The target is a NIPSNAP domain-containing protein from Aquiluna.

Target sequence: MRTFQLRRYDIAEGKMPEFTAWLDQTLIPVRKQFGFQIEFRLIETKANRFIWCVSLPGDEAEFLKVQDAYAASAERAAAFESFPECIESSEIGFVEALDLSK

Starting antibody Fv, with heavy (HC) and light (LC) chains each numbered sequentially: VH: EVQLVESGGGLVQPGGSLRLSCAASGFTLSDYAMHWVRQAPGKGLEWVASITRKGVKTYYADSVKGRFTISADTSKNTAYLQMNSLRAEDTAVYYCARDKYVGLYFGPPAYWGQGTLVTVSS VL: DIQMTQSPSSLSASVGDRVTITCRASQSNYSSFAWYQQKPGKAPKLLIYSGILLDSGVPSRFSGSRSGTDFTLTISSLQPEDFATYYCQQSSNTRMTFGQGTKVEIK

All structures and binding effects here are computed predictions, not experimental measurements.

Problem. In the starting design, our baseline, HC Arg53 (CDR-H2) hydrogen-bonds to the target's Phe80 backbone and salt-bridges Glu85. HC Tyr101 (CDR-H3) hydrogen-bonds to target Asp68 beside Ala71 and Ala72, and LC Tyr30 (CDR-L1) covers target Ile92 to Phe94. True or false: HC R53H/Y101V with LC Y30D would boost predicted affinity.

Solution. False; predicted affinity falls sharply. His53 keeps only a hydrogen bond to target Glu85, Val101 loses Asp68, and Asp30 sits near the like-charged Glu60. Lost polar contacts and repulsion may both contribute.

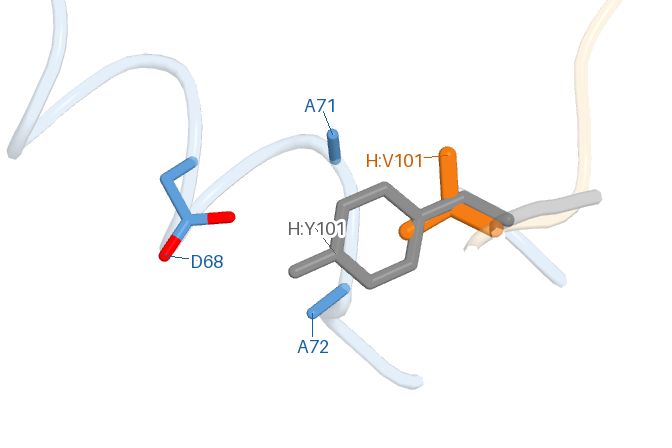
HC Y101V beside target Asp68, Ala71 and Ala72, with the old side chain gray, the new one orange and target residues blue. In every panel, a dashed line is a polar contact in that particular model; the description keeps to bonds found in a majority of the models.

Problem. HC Val56 (CDR-H2) grazes target Glu85, LC Tyr30 covers the Ile92 strand, and LC Asn93 (CDR-L3) hydrogen-bonds to the target's Ser90 backbone. Is HC V56I with LC Y30F/N93A predicted to bind more weakly than the baseline, or more strongly?

Solution. More weakly, by prediction. Ile56 rests against target Glu85, but Phe30 only skims Ile92, and LC Arg66 loses its salt bridge to Glu60. Ala93 cannot make the side-chain hydrogen bond, a plausible part of the cost.

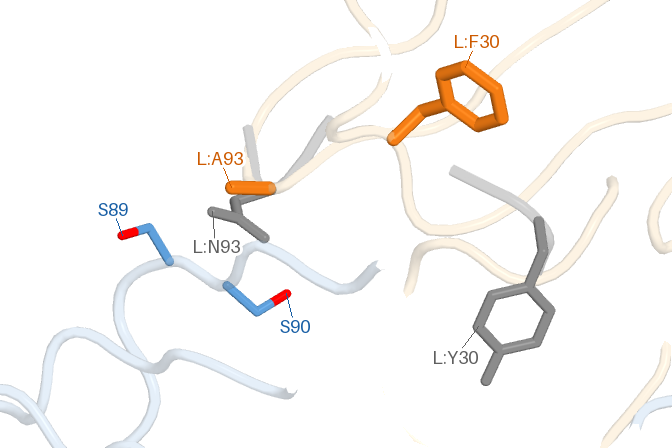
LC Y30F/N93A near target Ser89 and Ser90, with the old binder laid onto the new pose.

Problem. HC Lys54 (CDR-H2) lies against target Glu85, HC Tyr105 (CDR-H3) against Ile87, and LC Ile52 (CDR-L2) against Ala61 and Leu64. Judge HC K54N/Y105L with LC I52T: does predicted binding drop?

Solution. Yes, steeply. Asn54 hydrogen-bonds to target Glu85, but Leu105 shifts to Ser89 and Thr52 loses steady contact. Giving up hydrophobic packing probably outweighs the new bond.

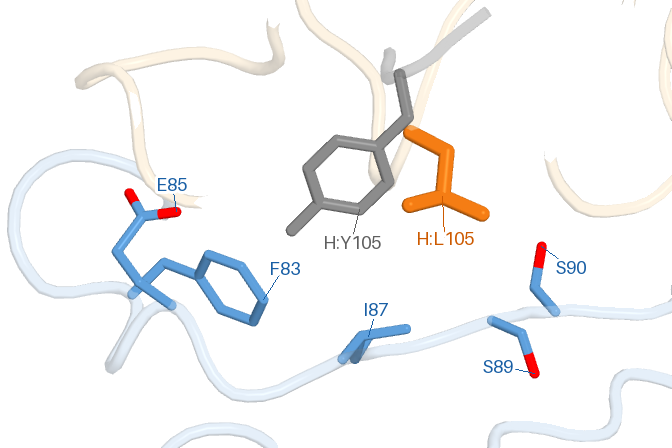
HC Y105L with target Phe83, Glu85, Ile87, Ser89 and Ser90.

Problem. LC Ser31 (CDR-L1) has no steady target contact. Is the modelled interaction likely to be reinforced by LC S31Y?

Solution. No, it is likely left as is. Tyr31 reaches target Ile92, and HC Lys57 gains a salt bridge to Glu88. These contacts do not explain the level result, and the baseline stays.

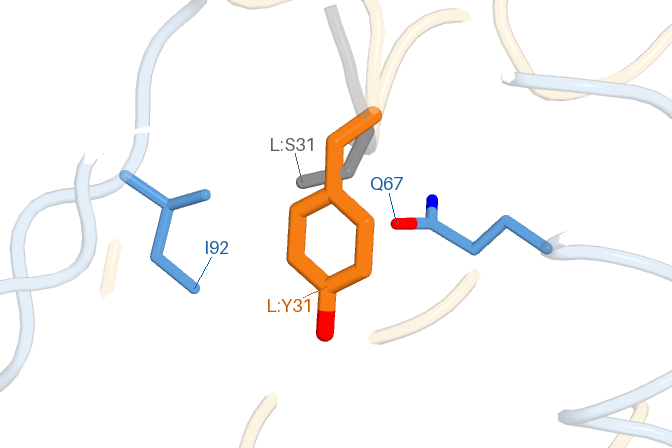
LC S31Y with target Gln67 and Ile92.

Problem. LC Leu53 (CDR-L2) rests on Leu64 and Asp68 in a target helix. Does LC L53T do anything to computed binding?

Solution. Yes, it greatly weakens predicted binding. Thr53 hydrogen-bonds to target Asp68 but leaves Leu64, and HC Tyr101 stops packing against Asp68. A small polar residue apparently cannot replace leucine's nonpolar bulk here.

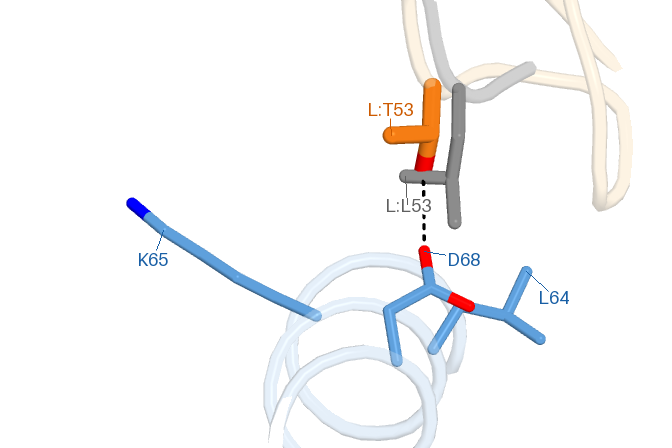
LC L53T with target Leu64, Lys65 and Asp68.

Problem. LC Asn93 touches target Ser89 and hydrogen-bonds to the Ser90 backbone. True or false: LC N93L would raise predicted affinity.

Solution. False; predicted affinity goes down. Leu93 touches both target serines but loses the hydrogen bond, as alanine did. This strand seems to prefer a polar partner for its backbone.

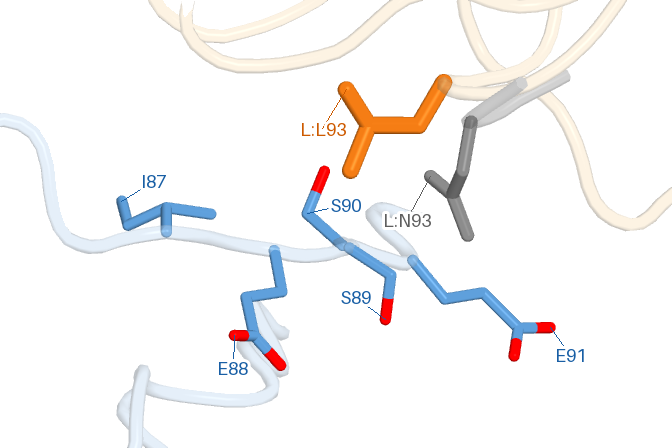
LC N93L beside the target stretch from Ile87 to Glu91.

Problem. LC Tyr30 lies across target Ile92, Gly93 and Phe94. Is LC Y30G expected to bind more weakly or more strongly?

Solution. Probably neither; the predictions are roughly equal, and the baseline stays. Gly30 makes no steady contact, so the ring seems dispensable. The earlier mutants at this position may owe their losses to other mutations.

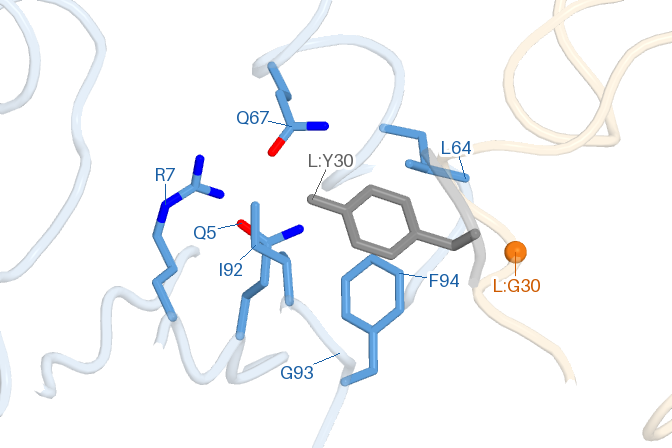
LC Y30G with target residues including Ile92, Gly93 and Phe94.

Problem. HC Tyr101 engages target Asp68, Ala71 and Ala72, while HC Leu104 (CDR-H3) brushes Arg76 and LC Asn29 (CDR-L1) brushes Ile92. Judge HC Y101L/L104F with LC N29D: does predicted binding drop?

Solution. Yes, by a wide margin. Phe104 nestles against target Phe80, Phe83 and Ile87, and its backbone hydrogen-bonds to Ser90. However, Leu101 retains only Ala72 and Asp29 has no steady contact. Losing the Asp68 hydrogen bond is a plausible cause, though not an isolated one.

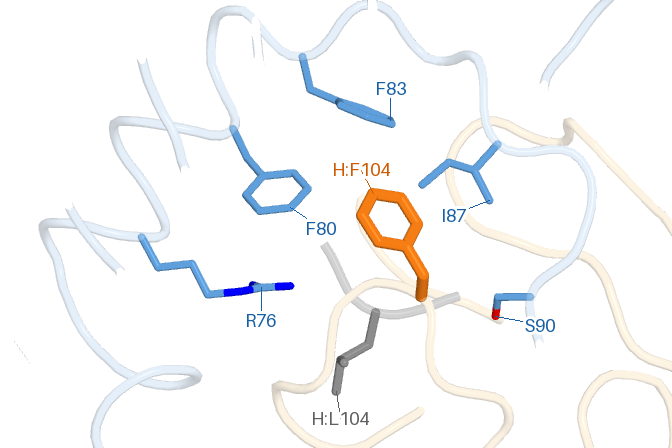
HC L104F with target Arg76, Phe80, Phe83, Ile87 and Ser90.

Problem. HC Tyr101 and the framework residue LC Tyr49 both hydrogen-bond to target Asp68, and HC Tyr105 contacts Ile87. Is the modelled interaction likely to be reinforced by HC Y101S/Y105S with LC Y49D?

Solution. No, it is likely undermined. Ser101 reaches only target Ala71, Ser105 skims Ser90 and Ile92, and Asp49 brings a negative charge near Asp68. A new salt bridge from HC Lys100 to Asp68 apparently cannot compensate.

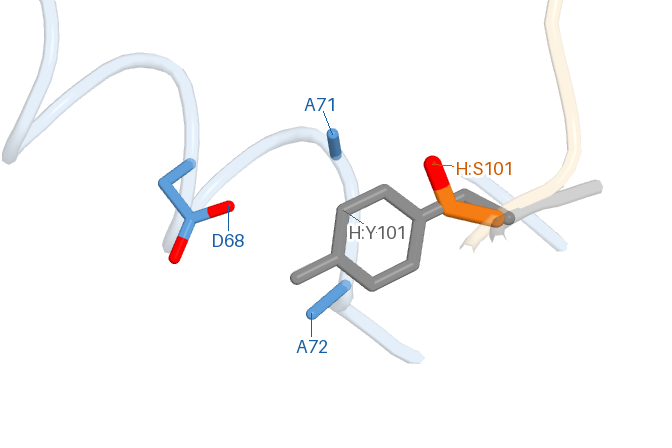
HC Y101S with target Asp68, Ala71 and Ala72.

Problem. HC Arg53 holds target Phe80 and Glu85, HC Lys57 (CDR-H2) lies against Glu88, and LC Leu53 against Leu64 and Asp68. Does HC R53Y/K57Y with LC L53G do anything to computed binding?

Solution. Yes, predicted binding is far weaker. The complex cannot be modelled reliably, so its new contacts are unknown. Removing the arginine's charge and the leucine's bulk could each hurt.

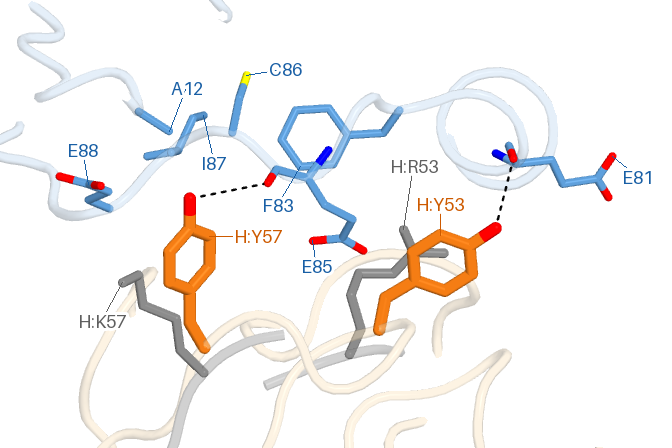
HC R53Y/K57Y with target residues including Phe83, Glu85, Ile87 and Glu88.

Problem. HC Lys57 lies against target Glu88. True or false: HC K57Y alone would boost predicted affinity.

Solution. True; predicted affinity rises greatly, and this mutant becomes the baseline. Tyr57 spans target Ile87 and Glu88, and LC Thr94 now meets Ser89. A broad ring seems to suit this surface better than a flexible positive side chain. A favorable mutation can thus hide within an unfavorable set.

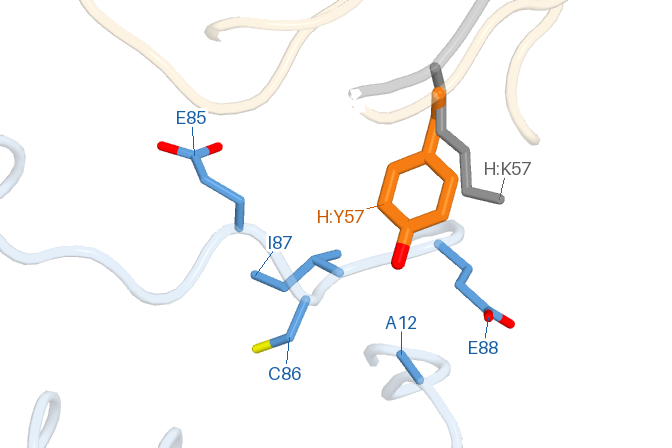
HC K57Y with target Ala12 and Glu85 to Glu88.

Problem. HC Leu104 now sits against target Phe80, Phe83 and Ile87, HC Tyr105 grazes Ile87 and Glu88, and LC Ser92 (CDR-L3) has no steady contact. Is HC L104P/Y105F with LC S92Y predicted to bind more weakly or more strongly?

Solution. More strongly, by prediction, and all three mutations join the baseline. Pro104 keeps leucine's contacts and may stiffen the loop. Phe105 settles against target Tyr9, Ile87, Ser90 and Ile92, a largely nonpolar patch that may suit a ring without a hydroxyl. Tyr92 hydrogen-bonds to target Glu91, and LC Asn93 regains its Ser90 bond, absent in the previous baseline. No single mutation can take the credit.

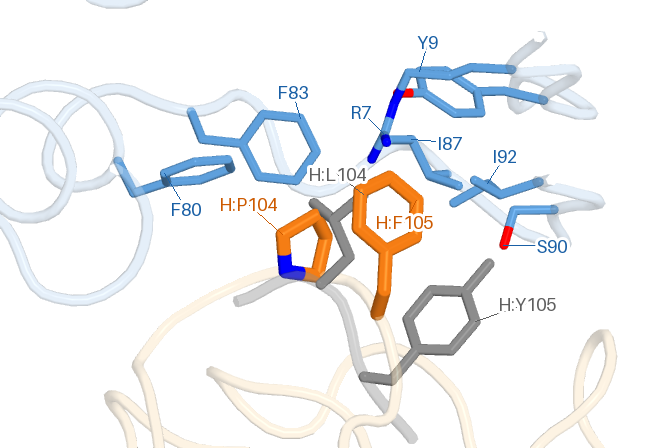
HC L104P/Y105F with target residues including Tyr9, Phe80, Phe83, Ile87 and Ile92.

Problem. HC Asp31 (CDR-H1) has no steady contact, LC Tyr30 now only brushes target Phe94, and LC Ser31 brushes Gln5 and Leu64. Judge HC D31K with LC Y30D/S31Y: does predicted binding drop?

Solution. No, it holds steady, and the baseline is unchanged. Lys31 makes no steady contact, Asp30 grazes target Ile92, and Tyr31 leans on it. HC Lys54 gains a salt bridge to target Glu85. These CDR-L1 positions again appear tolerant.

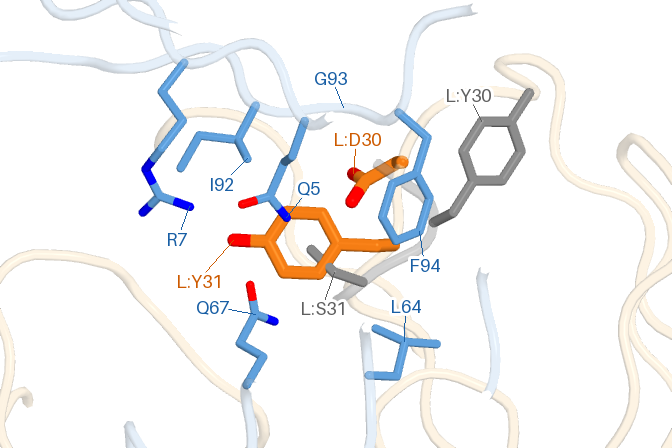
LC Y30D/S31Y with target residues including Gln5, Leu64, Ile92 and Phe94.

Problem. HC Tyr57 covers target Cys86, Ile87 and Glu88. Is the modelled interaction likely to be reinforced by HC Y57S?

Solution. No, it is likely weakened. Ser57 has no steady contact despite also carrying a hydroxyl, suggesting that the ring's reach and surface are what matter.

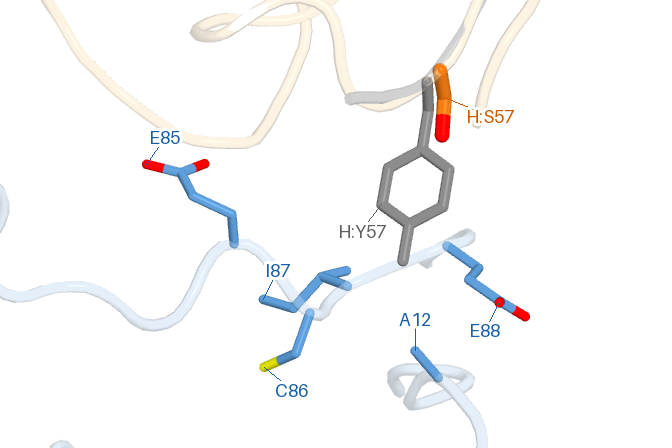
HC Y57S with target Ala12 and Glu85 to Glu88.

Problem. HC Tyr57 covers target Cys86 to Glu88, LC Ile52 rests on Ala61 and Leu64, and LC Asn93 bonds to the Ser90 backbone. Does HC Y57D with LC I52P/N93H do anything to computed binding?

Solution. Yes, it severely weakens predicted binding. Asp57 loses steady contact and Pro52 only skims target Leu64. His93 bonds to the target's Glu88 backbone instead, while HC Tyr59 loses its bond there and LC Tyr92 leaves Glu91. The damage is probably shared.

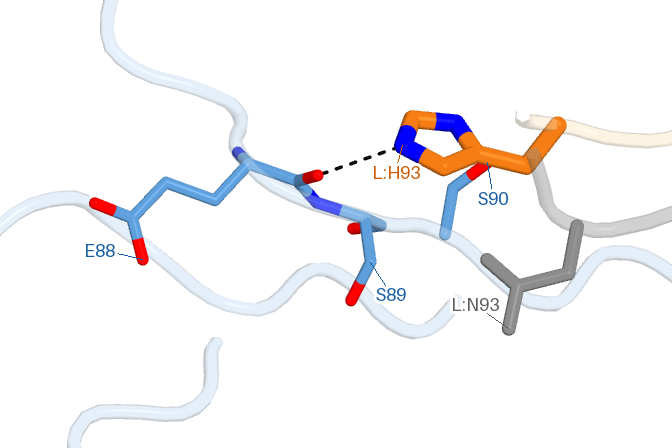
LC N93H with target Glu88, Ser89 and Ser90.

Problem. HC Gly103 (CDR-H3) lightly touches target Arg76. True or false: HC G103K would increase predicted affinity.

Solution. False; predicted affinity declines. Lys103 only grazes target Arg76 and Phe80. HC Val102 trades target Ala77 for Phe80, and HC Phe105 leaves Tyr9 and Ile92 for Glu88 and Ser89. Glycine may permit the loop shape that seats its neighbors.

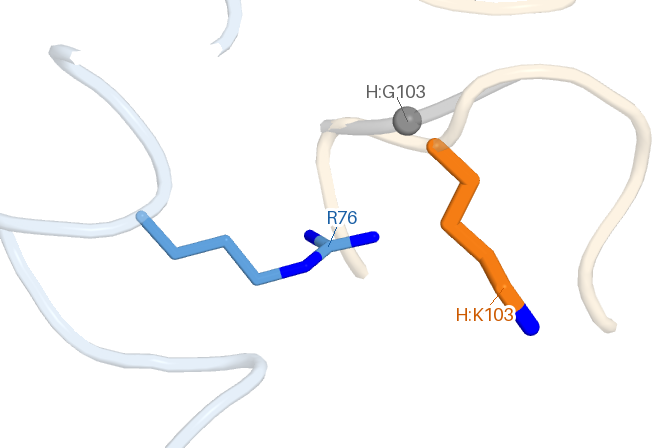
HC G103K beside target Arg76.

The best design carries HC K57Y/L104P/Y105F and LC S92Y. It is predicted to bind far better than the start, with a confidently modelled interface.

Final sequence: VH: EVQLVESGGGLVQPGGSLRLSCAASGFTLSDYAMHWVRQAPGKGLEWVASITRKGVYTYYADSVKGRFTISADTSKNTAYLQMNSLRAEDTAVYYCARDKYVGPFFGPPAYWGQGTLVTVSS VL: DIQMTQSPSSLSASVGDRVTITCRASQSNYSSFAWYQQKPGKAPKLLIYSGILLDSGVPSRFSGSRSGTDFTLTISSLQPEDFATYYCQQSYNTRMTFGQGTKVEIK

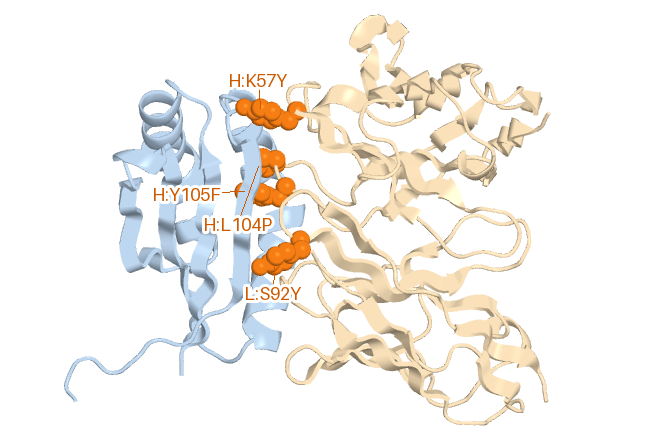
The final complex, with the target pale blue, the binder pale orange and side chains that differ from the start as orange spheres.

The predictions favor a tyrosine ring at HC 57 over target Cys86 to Glu88, the clearest single gain. They also favor nonpolar HC Pro104 and Phe105 against the target's Phe80, Phe83, Ile87, Tyr9 and Ile92, and LC Tyr92 at Glu91, though only as a set. LC Leu53 should stay bulky and nonpolar, LC Asn93 able to bond to the target's Ser90 backbone, and HC 103 a glycine.

Combined mutants suggest keeping HC Arg53 for target Glu85, HC Tyr101 and LC Tyr49 for Asp68, and LC Ile52 for Ala61 and Leu64. LC 30 and 31 leave room for variation. The predictions disfavor shrinking the main aromatic contacts, placing an acid beside target Asp68, and trading the packing along the Leu64 helix for a small polar side chain.